# Minibinder mutations against a DUF3368 domain-containing protein

The target is a DUF3368 domain-containing protein from the DPANN group.

Target sequence: MADKFSAVSDSGPIIHLSEIDATKAFNIFKELVIPDEVSREIRNLRIPSIRIIQLDQKHKDITKFLAVSYNLDLGEAEAISLCMQENIKILFTDDLEARTIAKHYKLEVHGTIGILVKSFRAGIFAEKEVTSKLELLRTKSSLFLTKDLLDWSIKQIKEYSRRKR

Starting binder: MTYEERYEKAKKYLEENKGDKDNESIFLMLAFLSKELDLDDDLFINVFHEVTGVDKDSVKKEMI

The predicted pose of the binder on its target:
Amino acid sequence: MADKFSAVSDSGPIIHLSEIDATKAFNIFKELVIPDEVSREIRNLRIPSIRIIQLDQKHKDITKFLAVSYNLDLGEAEAISLCMQENIKILFTDDLEARTIAKHYKLEVHGTIGILVKSFRAGIFAEKEVTSKLELLRTKSSLFLTKDLLDWSIKQIKEYSRRKR
Amino acid sequence: MTYEERYEKAKKYLEENKGDKDNESIFLMLAFLSKELDLDDDLFINVFHEVTGVDKDSVKKEMI
Repeated sequence: MADKFSAVSDSGPIIHLSEIDATKAFNIFKELVIPDEVSREIRNLRIPSIRIIQLDQKHKDITKFLAVSYNLDLGEAEAISLCMQENIKILFTDDLEARTIAKHYKLEVHGTIGILVKSFRAGIFAEKEVTSKLELLRTKSSLFLTKDLLDWSIKQIKEYSRRKR
Repeated sequence: MTYEERYEKAKKYLEENKGDKDNESIFLMLAFLSKELDLDDDLFINVFHEVTGVDKDSVKKEMI
């Protein structure tokens, strides 16, 4: 039985998974926490288990520092700051600059593909289901994803299945 | 710009500016540059691999 975990996300992974009808993947989370800016970006989406938390003034100031110092979008900087405020160690974002900065602050970082991979490993999606969702992620969602990276990701899923047999 | 022109421009920038930086810092430099040059995943992976020697599978893991 896999233990659920808490994480922070910016809007990207939530939007992309919604675009391909894969929000079942969010069942991996004990609690998916988002800052206020992200909540406004996804206000028309129905996502179970999401909790909106406001940044206090200290972490609003940290957000401004991160956004200016590293040229991060507001939602990205807020998500990193919210990890600090709530002592949550896992962040989901697809932005490569945000991922690198978050890792510098010792956060475990994953993107939209990572959520799908984790949902497969947790048994939420079967192998063929998650492979189909990954293909839809490239063909239907607004996430820019090359064919080679998609194929590599599917290969990792198939190798995991083979090893667990 | 063509794929090859983007590749060579990114590679040249990293070679000229990376100095003694560690791979995390080079990754951040390329991530910033990727927005300016509109690099796709494949180009990012290939340039980072060529400049740093980090194997492509390890780079892909950092992107998913």

Every structure and binding outcome here comes from computation, not from experiment.

## Step 1: M63I and I64T

Think of M63I with I64T as a large downgrade to predicted binding. In the template, the best design so far, Met63 rests against target Leu96. The binder's last residue, Ile64, packs against target Ile113, Leu149 and Trp152 and forms backbone hydrogen bonds with Gly111 and Gly114. The variant has no reliable pose, perhaps because threonine is too small and polar or isoleucine lacks methionine's reach.

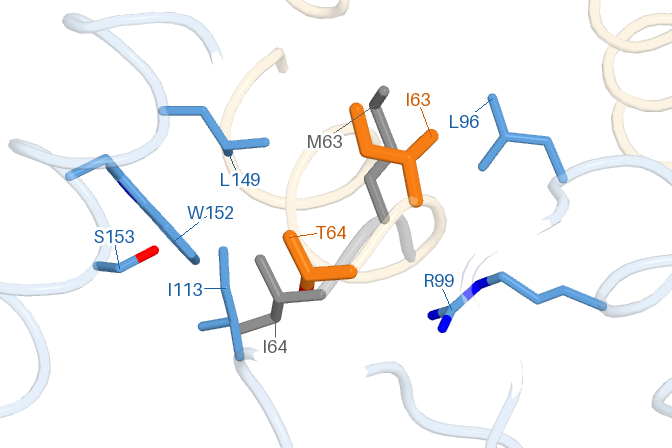
M63I and I64T overlaid on the template's pose near target Leu96, Ile113 and Trp152, with old side chains gray, new ones orange and target residues blue. Throughout, dashed lines are the polar contacts of just the one model drawn; the text counts only contacts that most of the models share.

## Step 2: I45V

Within the binder, I45V leaves predicted affinity about the same. Neither side chain at this helix 3 position keeps in touch with the target, which probably explains the tolerance. Binder Lys61 slips off target Trp152 at no evident cost, and the template stays.

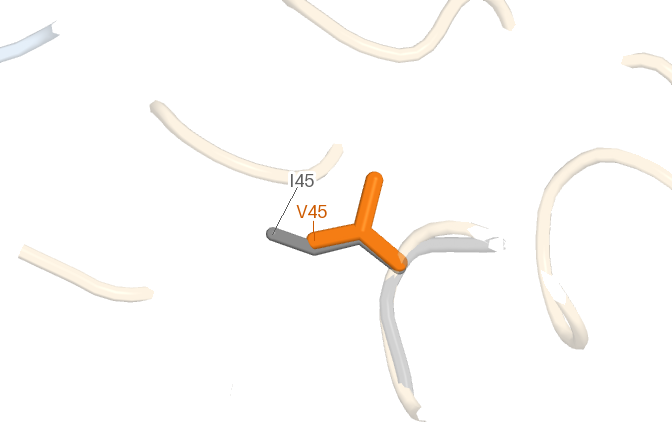
I45V, with no target residue near enough to draw.

## Step 3: F27L and K60Y

The F27L/K60Y variant falls far below the template in modeled binding. Binder Phe27, in helix 2, covers target Leu96, while Lys60, in helix 4, lies along target Leu149 and Trp152. No dependable complex emerges, so the smaller leucine and the bulkier tyrosine both remain suspects.

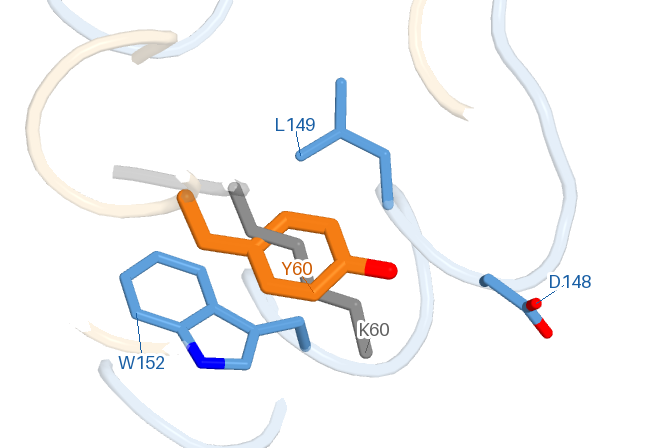
K60Y beside target Asp148, Leu149 and Trp152.

## Step 4: L28A and D41K

Introduced into the template, L28A and D41K produce a large predicted loss in binding. Binder Leu28 sits against target Glu97, Thr100 and Ile101, and binder Asp41 hydrogen-bonds to the backbone of target Thr146. Alanine offers less surface and lysine reverses the charge. Either could explain why the variant cannot be placed with confidence.

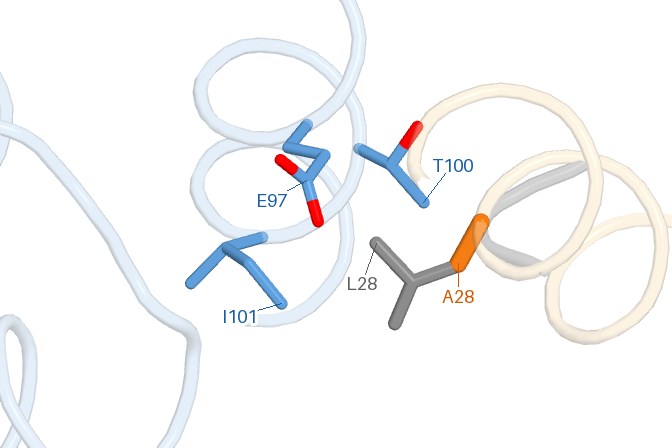
L28A overlaid on the template's pose, with target Glu97, Thr100 and Ile101.

## Step 5: F32R and D42T

When F32R and D42T are modeled, the complex is stabilized. Binder Phe32 only leans on target Glu97, whereas arginine keeps that contact and adds a salt bridge. Binder Asp42 sits near the like charge of target Asp148, whereas threonine hydrogen-bonds to it and still bonds to Thr146. Binder Asp41 gains another bond to Thr146, and binder Lys61 leaves target Trp152.

Both mutations appear to suit the target's acidic residues, though their shares of the gain are unknown. This variant becomes the template.

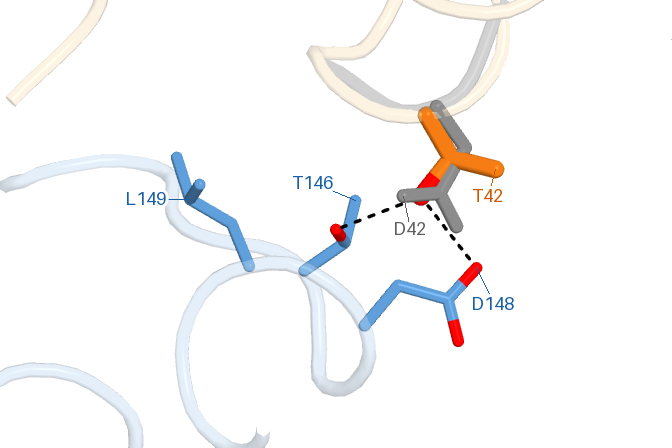
D42T beside target Thr146, Asp148 and Leu149.

## Step 6: D57V and M63R

D57V with M63R amounts to a severe downgrade in predicted binding. Binder Asp57 hydrogen-bonds to target Trp152, which a valine side chain cannot do, and arginine puts a charge where binder Met63 meets the nonpolar target Leu96. Without a trustworthy pose, these remain possible causes only.

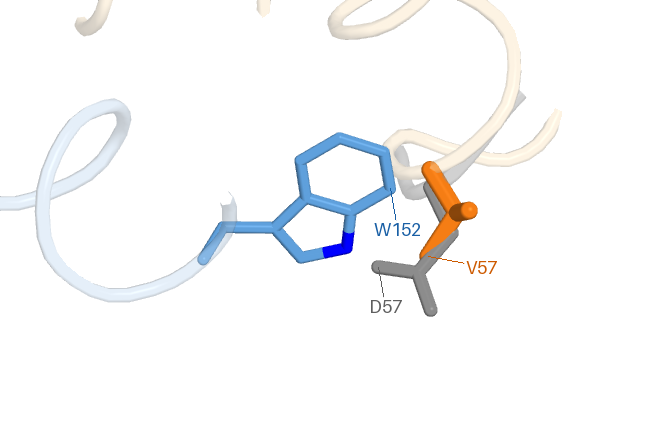
D57V overlaid on the template's pose, next to target Trp152.

## Step 7: D41L and T42L

The D41L and T42L changes sharply decrease predicted affinity. At the start of helix 3, binder Asp41 and Thr42 both hydrogen-bond to target Thr146, and Thr42 also bonds to Asp148. Leucine side chains can supply none of this, a likely reason that no convincing pose is found.

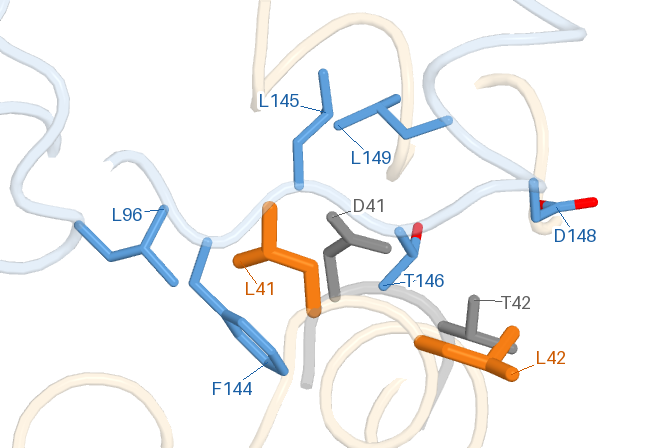
D41L and T42L near target Phe144, Thr146, Asp148 and Leu149.

## Step 8: E24D

The E24D variant parallels the template in computed binding. Binder Glu24, in helix 2, only grazes target Thr100, Lys103 and His104. The shorter aspartate forms a salt bridge with Lys103, but this seemingly peripheral pairing brings no clear benefit and is not kept.

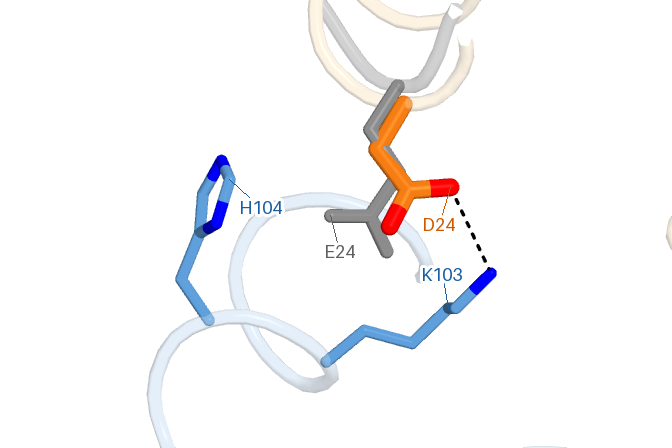
E24D beside target Lys103 and His104.

## Step 9: E62W and I64Y

Placed in the template, E62W and I64Y cause a steep predicted loss in binding. Tryptophan keeps binder Glu62's backbone bond to target Arg99 but trades the salt bridge with Lys103 for packing. Tyrosine retains binder Ile64's nonpolar partners, yet the backbone bonds to target Gly111 and Gly114 disappear, suggesting that the tail no longer seats properly.

Binder Thr42 and Asp57 also lose contacts. New ones, from binder Lys60 to target Asp148 and binder Lys61 to target Trp152, do not compensate.

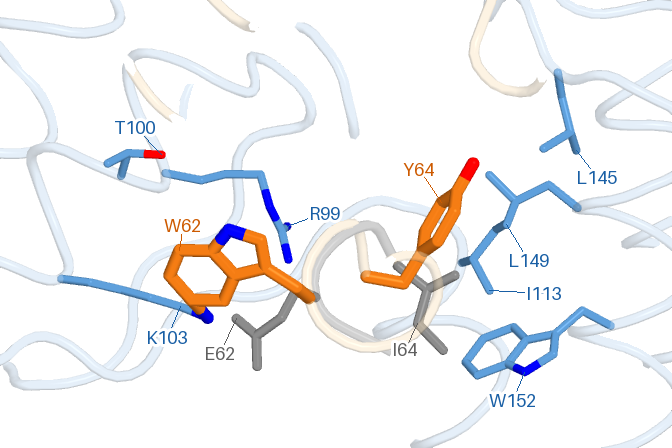
E62W and I64Y among target Arg99, Lys103, Ile113, Leu149 and Trp152.

## Step 10: D41T and M63D

With D41T and M63D, the modeled complex is strongly destabilized and has no well-defined pose. Threonine may be unable to reproduce binder Asp41's bonds to target Thr146, and aspartate is a poor chemical match for target Leu96, the partner of binder Met63. The two effects cannot be separated.

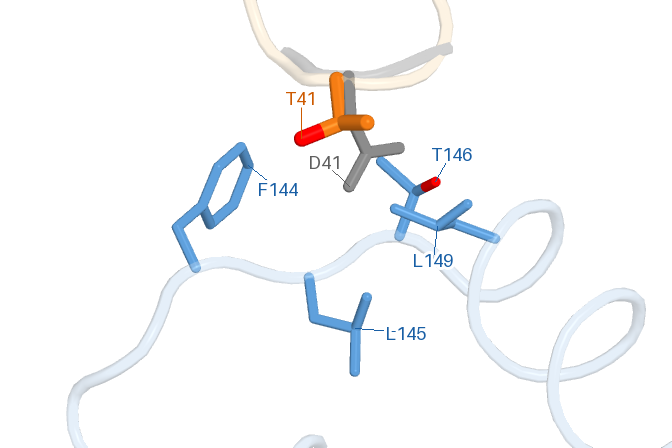
D41T overlaid on the template's pose, near target Phe144, Thr146 and Leu149.

## Step 11: L28F

Think of L28F as neutral for predicted binding. Phenylalanine preserves binder Leu28's contacts with target Glu97, Thr100 and Ile101 and also reaches Tyr70. The site apparently has room for a ring without rewarding it, so leucine stays.

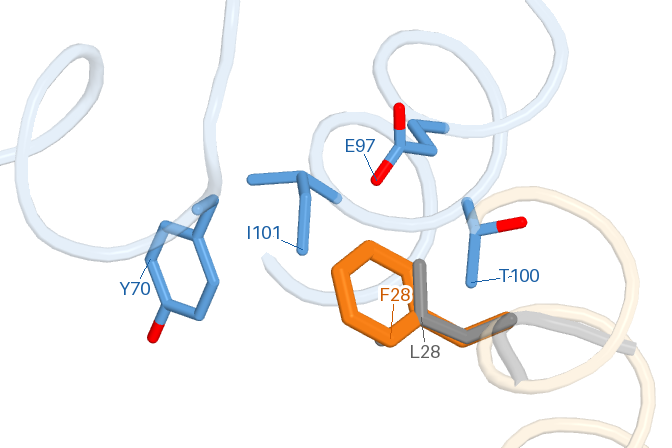
L28F against target Tyr70, Glu97, Thr100 and Ile101.

## Step 12: K35D and F44Y

Together, K35D and F44Y greatly reduce predicted affinity. Binder Lys35, in helix 2, forms salt bridges with target Asp95 and Glu97, whereas aspartate makes no lasting contact. Tyrosine still meets target Leu96 as binder Phe44 does. Reversing the charge beside two acids is the likelier cause, although the added hydroxyl may contribute.

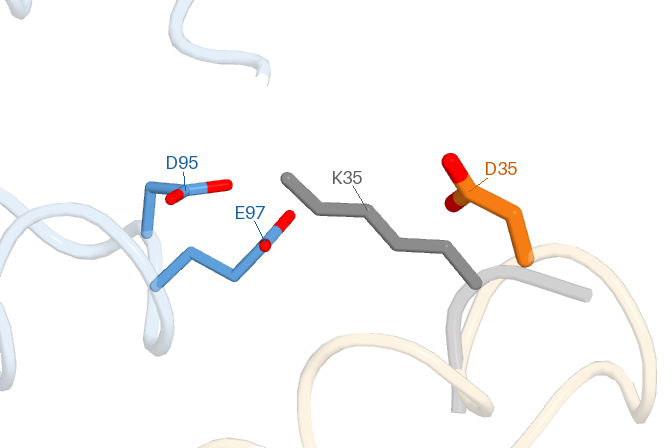
K35D with target Asp95 and Glu97.

## Step 13: K60R and E62D

The K60R/E62D variant roughly matches the template in modeled binding. Binder Arg60 stays against target Leu149 and Trp152 and adds a salt bridge to Asp148, while binder Thr42 loses its bond to that same residue. One contact may simply replace the other. Binder Asp62 keeps glutamate's links to target Arg99 and Lys103. The template is unchanged.

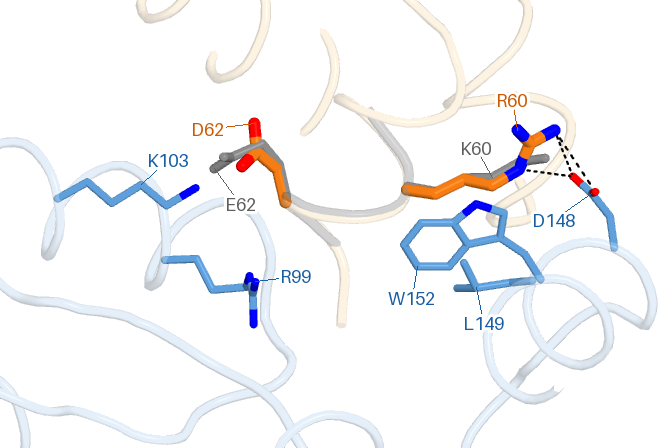
K60R and E62D near target Arg99, Lys103, Asp148, Leu149 and Trp152.

## Step 14: K61V

On its own, K61V produces a large predicted loss in binding, leaving no reliable pose. Binder Lys61 merely brushes target Arg99 and Trp152, so its contacts do not explain the result. Valine's weaker preference for helices might disturb the end of helix 4.

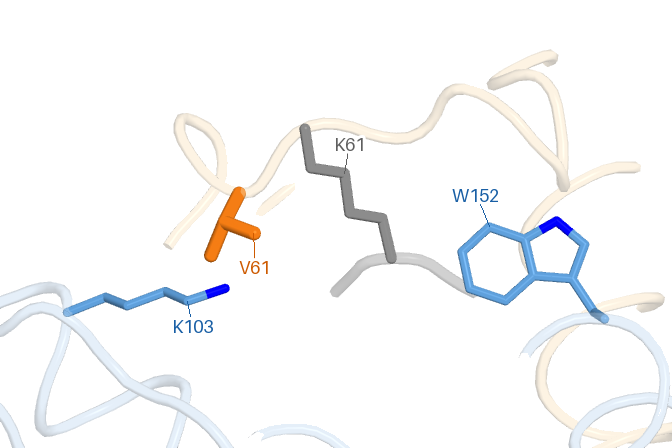
K61V overlaid on the template's pose, near target Lys103 and Trp152.

## Step 15: K60F

When K60F is modeled, the complex becomes more stable. The ring keeps binder Lys60's contacts with target Leu149 and Trp152 and also packs against Asp148. Binder Lys61 returns to Trp152, while binder Asp57 stops packing there and binder Ile64 leaves Leu149.

A flat, nonpolar side chain probably covers this patch better than a charged one. Tyrosine's poor showing in step 3 could reflect its hydroxyl or the accompanying F27L. K60F joins the template.

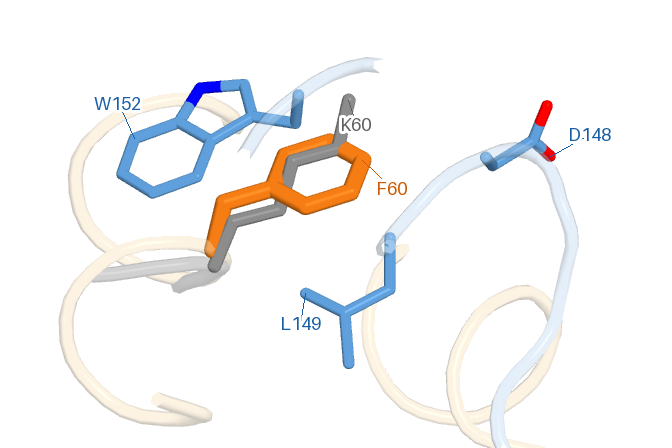
K60F against target Asp148, Leu149 and Trp152.

## Step 16: D41Q and T42S

D41Q with T42S is a downgrade to predicted binding. Binder Gln41 still bonds to the backbone of target Thr146 and now reaches that of Phe144, while binder Ser42 keeps the bond to target Asp148. Both positions lose their other hydrogen bonds to Thr146, which may outweigh the new contact.

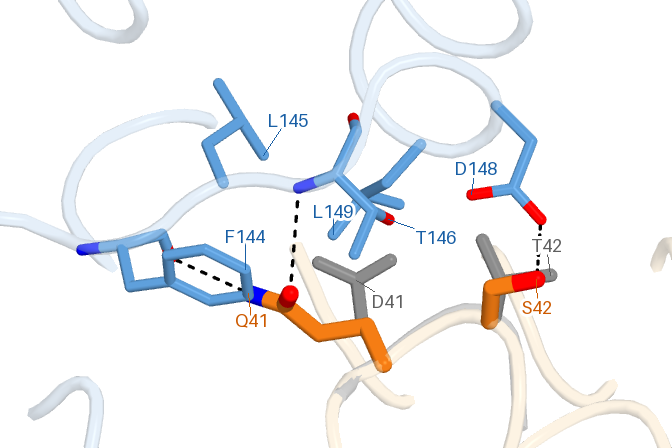
D41Q and T42S near target Phe144, Thr146, Asp148 and Leu149.

## Step 17: E24M and F27T

The E24M and F27T changes lower predicted affinity drastically, and no credible pose remains. Binder Glu24 hardly reaches target Thr100 and His104, whereas binder Phe27 rests directly on target Leu96. Replacing that ring with a small polar side chain is the more plausible cause, though it is not tested alone.

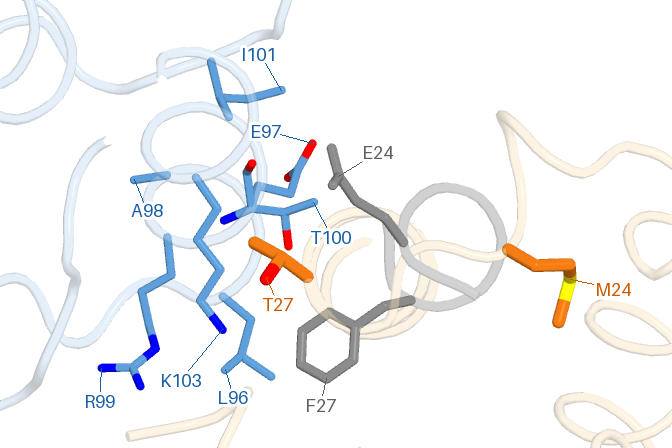
E24M and F27T overlaid on the template's pose, near target Leu96, Thr100 and Lys103.

## The resulting design

The best design is the step 15 template, carrying F32R, D42T and K60F. It has a confidently modeled interface and is predicted to bind far better than the starting binder.

Final binder: MTYEERYEKAKKYLEENKGDKDNESIFLMLARLSKELDLDDTLFINVFHEVTGVDKDSVFKEMI

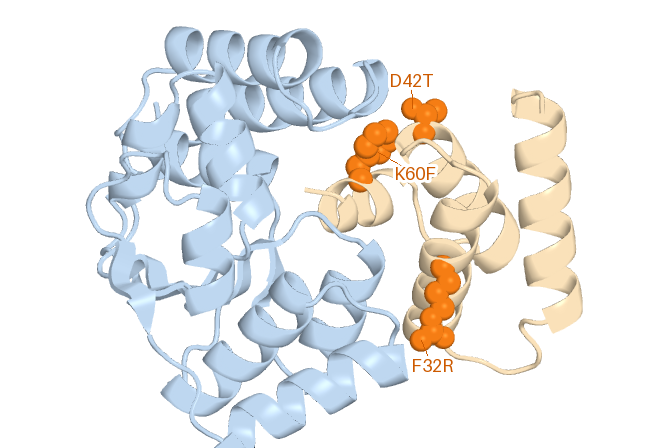
The whole final complex, with the target pale blue, the binder pale orange and side chains that differ from the start as orange spheres.

## What the target wants

The predictions favor nonpolar cover on two patches. Target Leu96 is met by binder Phe27, Ala31, Phe44 and Met63, with leucine or phenylalanine at binder position 28 nearby. Target Leu149 and Trp152 favor phenylalanine at binder position 60, the only gain traced to a single mutation. Beside it, binder Asp57 bonds to Trp152, and binder Ile64 packs against target Ile113 and Trp152 with its backbone bonded to Gly111 and Gly114.

Around these patches, the models favor matched charges and hydrogen bonds. Binder Arg32 and Lys35 face the acidic site formed by target Asp95 and Glu97, and an acid at binder position 62 pairs with target Lys103. Binder Asp41 and Thr42 hold target Thr146, with the uncharged threonine also bonding to Asp148.

The predictions argue against acids facing the target's acids, leucines at binder positions 41 and 42, smaller or charged replacements around target Leu96, and bulky rings at binder positions 62 and 64. These warnings come from paired mutations, so individual blame is uncertain. K61V alone is enough for a large predicted loss, showing that a lightly contacting residue can matter, while the extra contacts from E24D and L28F bring no clear gain.